Side-chain replacements in a nanobody against a YhcG N-terminal domain-containing protein

Target, a YhcG N-terminal domain-containing protein (possibly a single domain of it): MRRPEEQAATIQERFEAFHRLNPWVLGALESLTSDYLGHGAKRVGIGMLFEVLRWRYVAATAGDDFRLNNNFRSRYVRLLIERHPQWASAFEVRALRTD

Starting binder, a nanobody: EVQLVESGGGVVQPGGSLRLSCAASGFTISDYVMYWYRQAAGIERELIASIFVGGYTYYVDSVKGRFTISRDNSENTMYLQMNSLRAEDTGLYYCAKLTRKGLFVPPSLVAKYAVWGQGTLVTVSS

The two are predicted to dock like this:
């Protein structure tokens, strides 16, 4: 069965629906960011955080299906910076240039 | 030994308040995602609130605006402040942690990967 709202929805609308159903993802990304920077790193990339989250999810769930859409990367960066304005300089400039 | 001990439950009138505590031992509470769940009679445990390592908090809609999750890292204790209590809030309240640092799962999988306390009973009666 098709889900018309997913096929017709903008990236922003799909992100909002995904985030509403998966609020744990922002919490996980925040935790990963805090841990990574806490080791002394000066910069962090959202793409790397997405891959770490996917890896840890697969390792924990024996490959249960989890789909984190790469198109949501810039939207998660903005949420993370809204919560932690001091992290703005840590995220890559290249990741933000087209937003 | 990892332990979670809930306290602060009791009988309260509708509209009242309670503050639940979850005292942790055997691990550092700020290193883990921590949860509050509740279980009414005849129903599966349901997530109510979570607090992530970075401080992000999440609440289900039915408690949003009435309940506040927090932690005190110096006392290694998590709290649930419950205001404007309703009869539907009656149940056994559990705190939980995931078994490993850096583990992130949706709420539906928490029971598989969590360590639970014994629970504290909250009764809202008129």
């Amino acid at each position: 069965m098709r889900r018309p709202e997913e096929q017709a929805a903008t990236i922003q609308e799909r992100f909002e629906a995904f985030h509403r159903l998966n609020p744990w993802v922002l919490g996980a990304l925040e935790s990963l960011t805090s841990d990574y920077l806490g080791h002394g790193a000066k910069r962090v990339g959202i793409g790397m955080l997405f891959e770490v989250l996917r890896w840890r999810y697969v390792a924990a769930t024996a490959g249960d299906d989890f789909r984190l859409n790469n198109n949501f990367r810039s939207r998660y960066v903005r949420l993370l910076i809204e919560r932690h304005p001091q992290w703005a300089s840590a995220f890559e400039v290249r990741a933000l240039r087209t937003d | 030994e990892v332990q979670l001990v809930e306290s602060g439950g009791g009988v309260v009138q509708p509209g009242g308040s309670l503050r639940l505590s979850c005292a942790a031992s055997g691990f550092t509470i700020s290193d883990y995602v921590m949860y509050w769940y509740r279980q009414a009679a005849g129903i599966e445990r349901e997530l109510i609130a979570s607090i992530f390592v970075g401080g992000y908090t999440y609440y289900v809609d039915s408690v949003k605006g009435r309940f506040t999750i927090s932690r005190d890292n110096s006392e290694n204790t998590m709290y649930l402040q419950m205001n404007s209590l309703r009869a539907e809030d009656t149940g056994l309240y559990y705190c939980a942690k995931l078994t490993r640092k850096g583990l992130f799962v949706p709420p539906s999988l928490v029971a598989k990967y969590a360590v639970w306390g014994q629970g504290t009973l909250v009764t809202v009666s008129s």

The site lay on target helices and included Pro23, Trp24, a stretch from Leu26 to Asp35, another from Leu53 to Thr61, and Arg83. The binder met it with two loops, CDR2 and CDR3. Residues were numbered sequentially along each chain, not by an antibody scheme.

All structures and all effects on binding were computed, not measured. Each trial altered the best binder so far, termed the parent sequence, and was compared with it.

Trial 1. Lysine in place of Tyr58 was a predicted regression from the parent sequence. This CDR2 tyrosine had rested against target Pro23, and the variant could not be placed reliably on the target. A flexible, charged chain probably covered the proline less well than a ring.

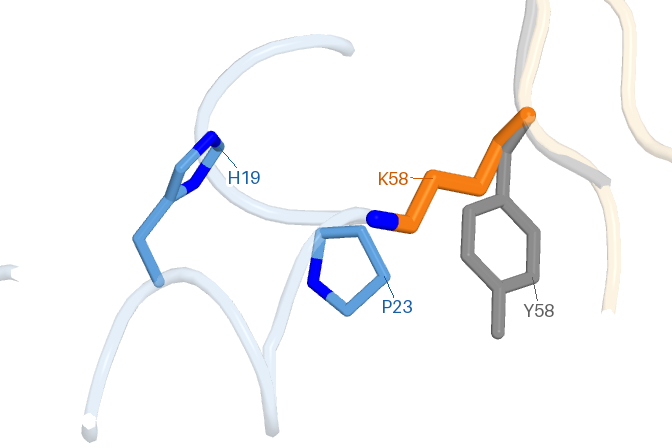
Lysine (orange) in place of binder Tyr58 (gray), overlaid on the parent pose, with target His19 and Pro23 (blue). Dashes in these pictures mark polar contacts in a single prediction; the text goes by what most predictions agree on, which may be fewer bonds.

Trial 2. Glutamine in place of Tyr56 was expected to make the binder hold less tightly. In CDR2, the tyrosine had lain against target Leu26, Gly27 and Arg83, hydrogen-bonded to the Pro23 backbone, and bonded through its own backbone to Glu30. No dependable complex emerged, suggesting that an amide could not supply the ring's broad surface.

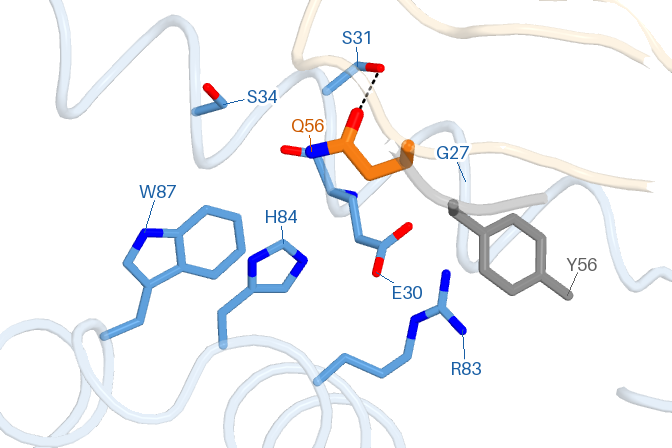
Glutamine in place of binder Tyr56, with target Gly27, Glu30 and Arg83.

Trial 3. For leucine in place of Phe52, the predicted outcome was a loss of affinity. This CDR2 ring had covered target Trp24, Gly27 and Ala28. The variant's position was uncertain, but a branched side chain may have fitted poorly over the small glycine and alanine.

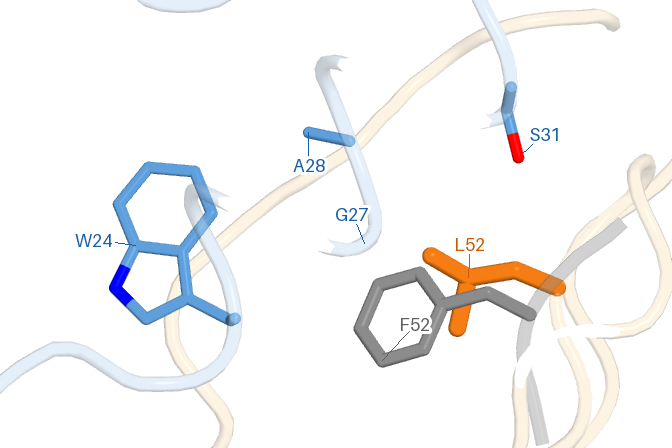
Leucine in place of binder Phe52, with target Trp24, Gly27 and Ala28.

Trial 4. Threonine in place of Phe104 ranked below the parent sequence in the predictions. The CDR3 phenylalanine had sat among target Trp24, Ala28, Ser31, Leu32 and Leu53. Threonine gave no reliable binding mode and was presumably too small for this mostly nonpolar pocket.

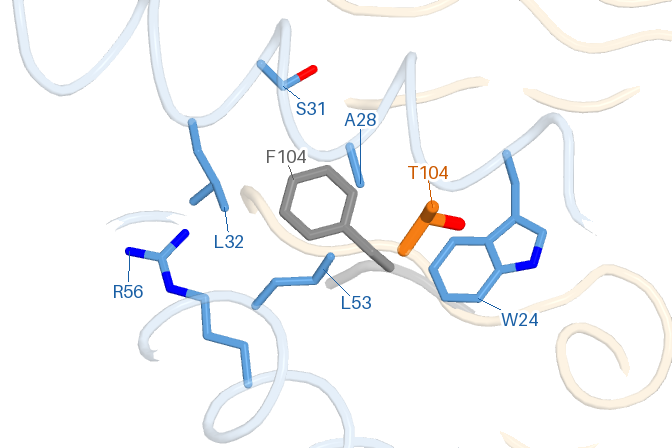
Threonine in place of binder Phe104, with target Trp24, Leu32 and Leu53.

Trial 5. Glutamate in place of Phe104 loosened the modelled binding. No trustworthy contacts succeeded those of the ring. Burying a carboxylate among nonpolar side chains would likely cost it its surrounding water with little in return.

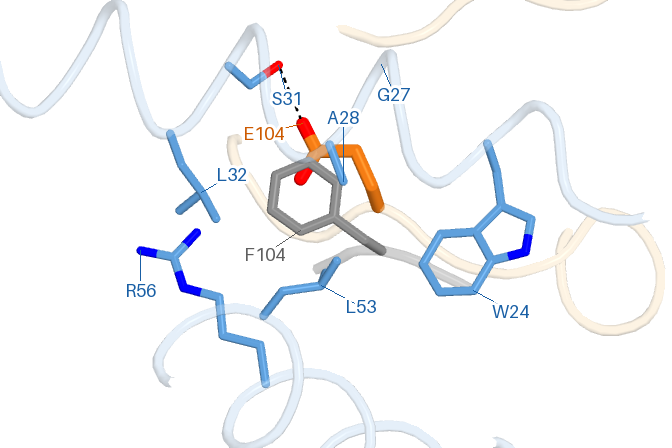
Glutamate in place of binder Phe104, with target Ala28, Leu32 and Leu53.

Trial 6. Aspartate in place of Tyr56 lowered the computed affinity. The variant's placement was unresolved. Aspartate lacked the ring that had met target Leu26, Gly27 and Arg83, and nearby Glu30 may have repelled it.

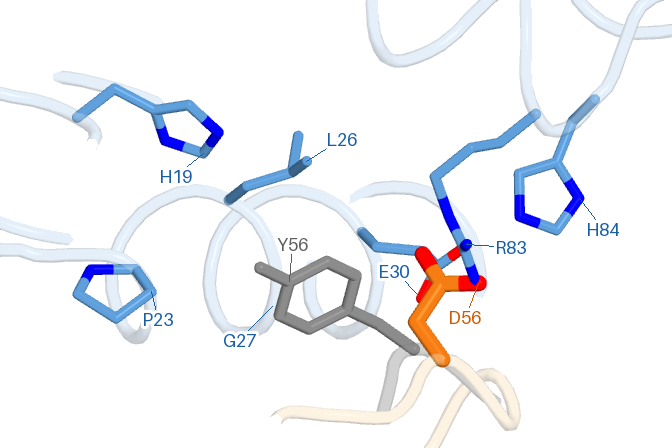
Aspartate in place of binder Tyr56, overlaid on the parent pose, with target Leu26, Glu30 and Arg83.

Trial 7. Tyrosine in place of Gly55 was a predicted step back from the parent sequence. This CDR2 glycine had only grazed target Glu30 and Arg83, and the variant had no well-defined pose. The contacts did not explain the result, although the loop may have needed glycine's backbone freedom.

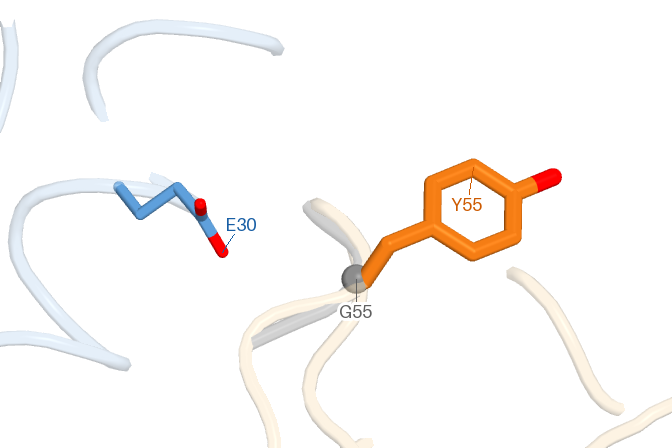
Tyrosine in place of binder Gly55, with target Glu30.

Trial 8. Lysine in place of Tyr56, tyrosine in place of Val105 and glutamate in place of Tyr113 together weakened the predicted binding. In CDR3, Val105 had brushed target Trp24, Ala60 and Thr61, while Tyr113 had touched Ala60 and hydrogen-bonded to its backbone. The complex was uncertain and no replacement was isolated, though removing binder Tyr56 had already proved costly.

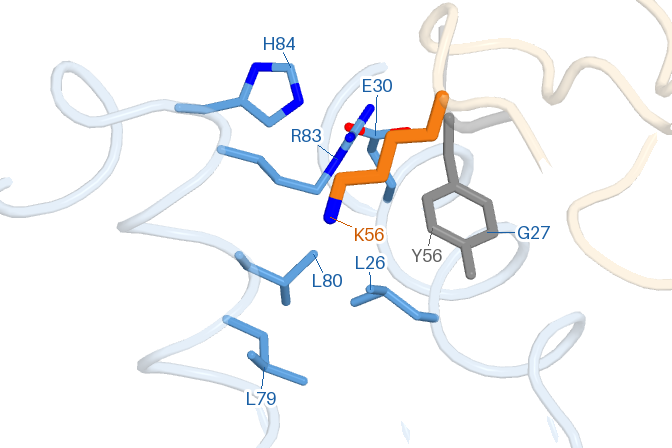
Lysine in place of binder Tyr56, overlaid on the parent pose, with target Leu26, Glu30 and Arg83.

Trial 9. Glutamine in place of Gly54, tyrosine in place of Arg100 and tryptophan in place of Phe104 brought a predicted loss of affinity. Gly54 in CDR2 had skimmed target Glu30, Ser31 and His84, and Arg100 in CDR3 had made no stable contact. The variant could not be positioned with confidence. Tryptophan may have overfilled the pocket, but its effect was not separable.

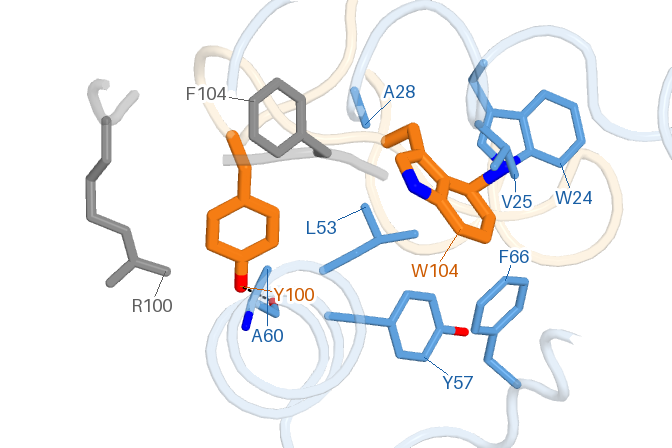
Tryptophan and tyrosine in place of binder Phe104 and Arg100, with target Trp24, Leu53 and Tyr57.

Trial 10. Threonine in place of Tyr56 was computed to fall short of the parent sequence. No reliable arrangement was found, and the short side chain probably could not span target Leu26, Gly27 and Arg83 as tyrosine had.

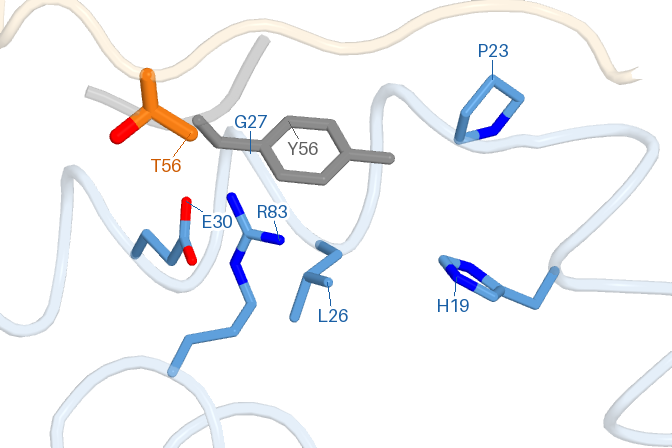
Threonine in place of binder Tyr56, with target Leu26, Gly27 and Arg83.

Trial 11. With lysine in place of Gly54, glutamine in place of Gly102 and tyrosine in place of Pro107, the binder was predicted to hold about as before. Lys54 reached target Glu30 and Ser34. In CDR3, Gln102 touched and hydrogen-bonded to target Arg56, where glycine had offered a backbone bond, and Tyr107 added target Pro23 to the proline's Trp24 contact. Binder Val53 lost its backbone hydrogen bond to target Ser31, perhaps offsetting these additions. The starting design remained the parent sequence.

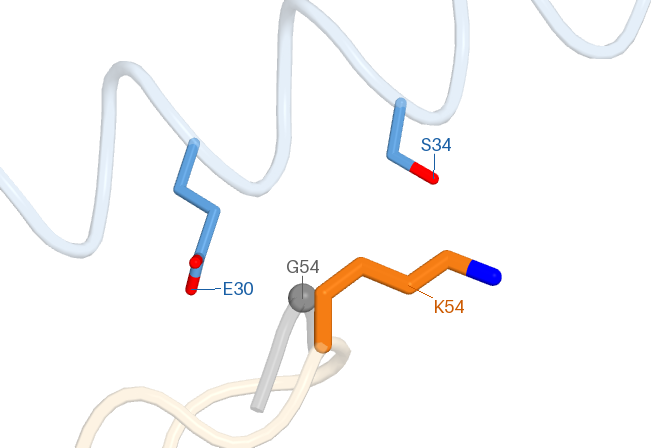
Lysine in place of binder Gly54, with target Glu30 and Ser34.

Trial 12. For leucine in place of Val105, the predicted outcome was a gain of affinity. Valine had made only glancing contacts, whereas leucine settled against target Tyr57, as did binder Leu109. The longer nonpolar chain apparently closed a gap beside that ring. Leu105 was carried forward.

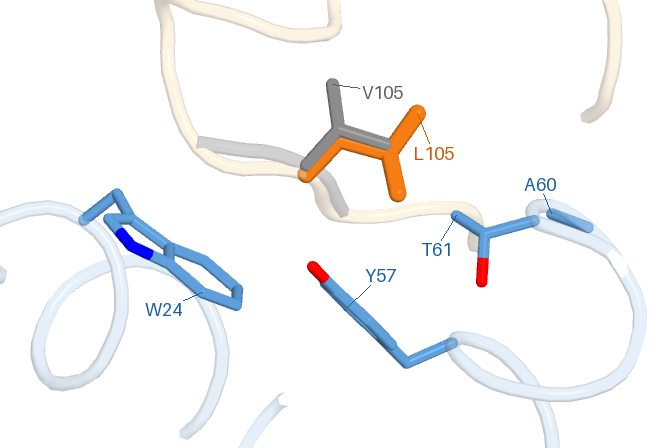
Leucine in place of binder Val105, with target Trp24, Tyr57, Ala60 and Thr61.

Trial 13. Arginine in place of Tyr56 was a large predicted regression from the new parent sequence. No credible pose remained. Beyond the loss of the ring's packing, a positive charge near target Arg83 may have been unfavorable.

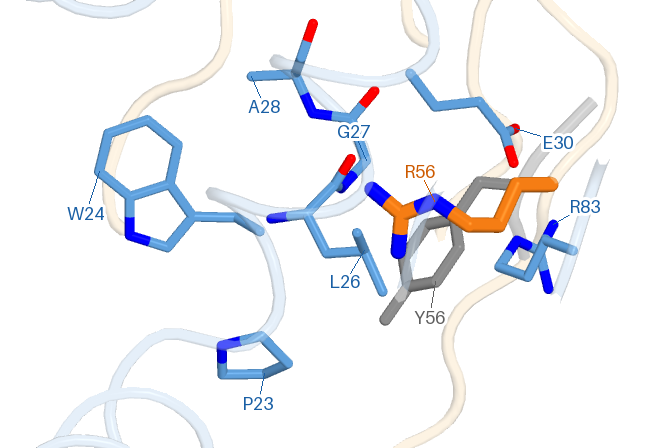
Arginine in place of binder Tyr56, overlaid on the parent pose, with target Leu26, Glu30 and Arg83.

Trial 14. Aspartate in place of Tyr56, now alongside Leu105, was expected to make the binder hold far less tightly. The complex was again poorly defined, suggesting that better CDR3 packing could not compensate for the tyrosine's contacts.

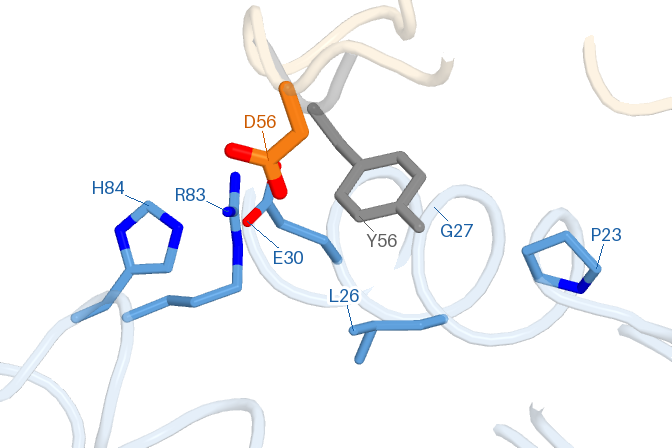
Aspartate in place of binder Tyr56, overlaid on the parent pose, with target Pro23, Glu30 and Arg83.

Trial 15. Proline in place of Val53 produced a large gain in computed affinity. This CDR2 position exchanged a backbone hydrogen bond to target Ser31 for packing against it, and binder Pro107 lost contact with target Trp24. The contacts alone did not account for the gain, but proline may have stiffened the loop in a suitable shape. Pro53 joined the parent sequence.

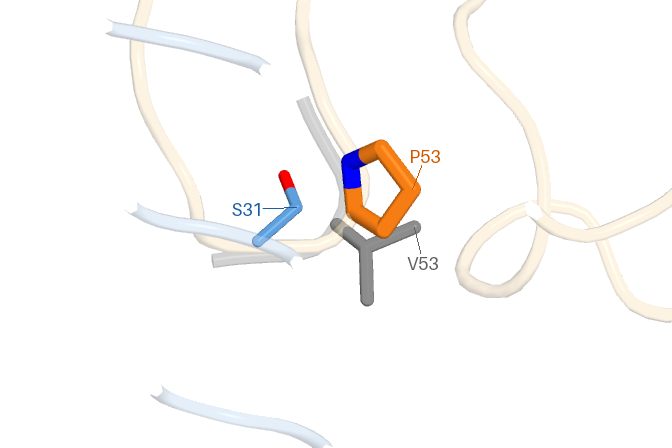
Proline in place of binder Val53, with target Ser31.

Trial 16. Leucine in place of Tyr56 was predicted to trail the parent sequence. Leucine preserved the contacts with target Leu26, Gly27 and Arg83 and the backbone bond to Glu30, and also leaned on Glu30. No missing contact explained the decline, though a flat ring may have fitted more closely.

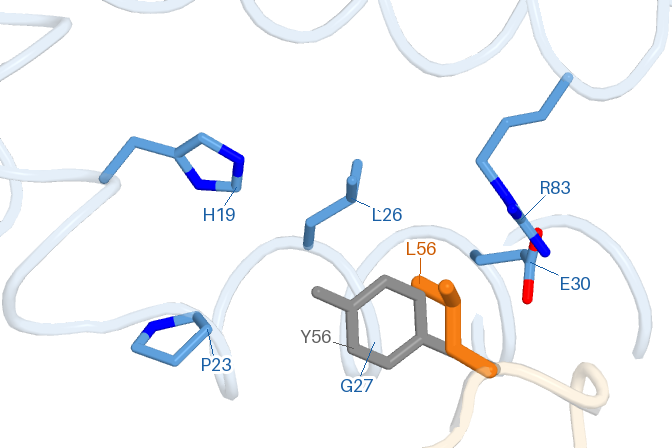
Leucine in place of binder Tyr56, with target Leu26, Gly27, Glu30 and Arg83.

Trial 17. Tryptophan in place of Pro106 greatly weakened the modelled binding. This CDR3 proline had nestled against target Trp24 and Tyr57, and the variant found no convincing position. Excess bulk or an altered loop shape could have been responsible.

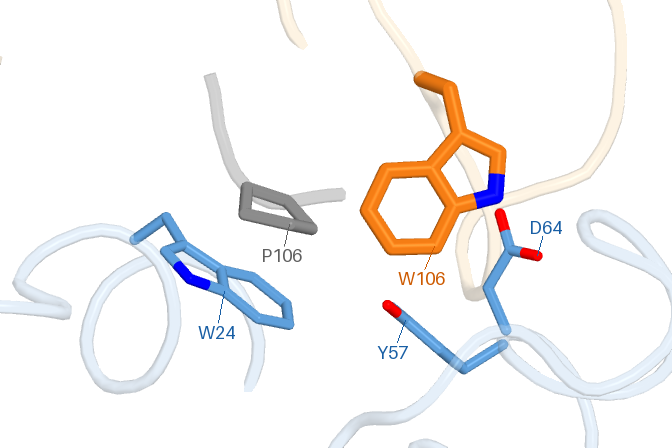
Tryptophan in place of binder Pro106, overlaid on the parent pose, with target Trp24 and Tyr57.

Trial 18. Histidine in place of Tyr58, phenylalanine in place of Gly102 and phenylalanine in place of Tyr113 raised the predicted affinity. His58 still met target Pro23, and Phe113 lay against target Ala60 and Thr61, as tyrosine had in the parent sequence. Phe102 kept the backbone bond to target Arg56 and added packing against Ser31 and Asp35. That added surface was a plausible cause, but it was not tested alone. All three replacements were kept.

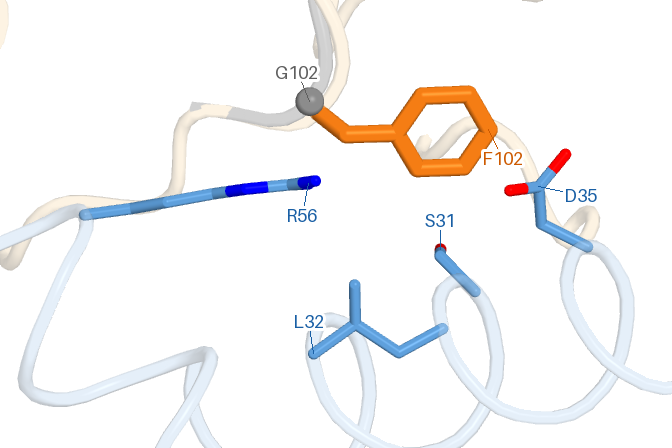
Phenylalanine in place of binder Gly102, with target Ser31, Asp35 and Arg56.

Trial 19. Tyrosine in place of Phe104 was a computed regression from the parent sequence. The ring touched the same pocket residues, but binder Phe102 lost its packing against target Ser31 and Asp35. The added hydroxyl probably suited the pocket poorly and may have displaced the neighboring ring.

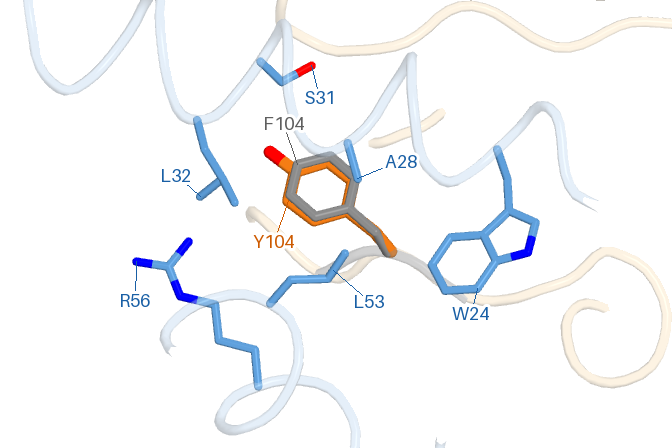
Tyrosine in place of binder Phe104, with target Trp24, Ser31, Leu32 and Leu53.

The best design came from trial 18. It carried Pro53, His58, Phe102, Leu105 and Phe113, had a confidently modelled interface, and ranked far above the start in the predictions.

Final sequence: EVQLVESGGGVVQPGGSLRLSCAASGFTISDYVMYWYRQAAGIERELIASIFPGGYTHYVDSVKGRFTISRDNSENTMYLQMNSLRAEDTGLYYCAKLTRKFLFLPPSLVAKFAVWGQGTLVTVSS

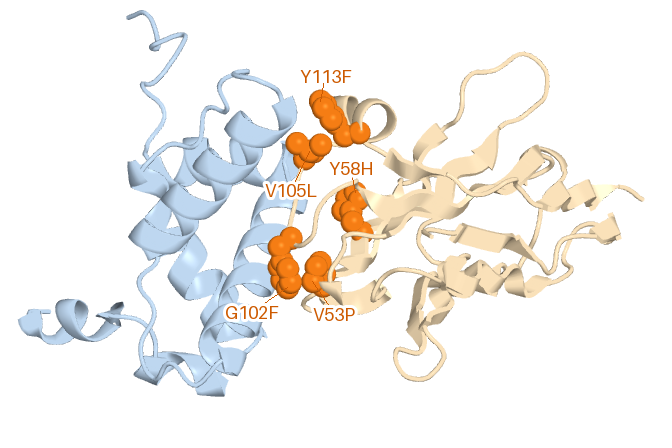
The final complex, with the target pale blue, the binder pale orange and side chains differing from the start as orange spheres.

Against this target, the predictions favored a binder built around three aromatic side chains: Phe52 over target Trp24, Gly27 and Ala28; Tyr56 against target Leu26, Gly27 and Arg83; and Phe104 in the pocket that included target Leu32 and Leu53. They also favored proline at binder positions 53 and 106, and leucine at 105 to reach target Tyr57. Rings at binder positions 58, 102 and 113 were favored as a set. Backbone hydrogen bonds from binder positions 54, 56 and 102 to target Ser31, Glu30 and Arg56, respectively, accompanied this packing.

The predictions disfavored charged or small polar residues at binder positions 56 and 104, leucine at 52 or 56, lysine at 58, bulky rings at 55 or 106, and even one added hydroxyl on Phe104.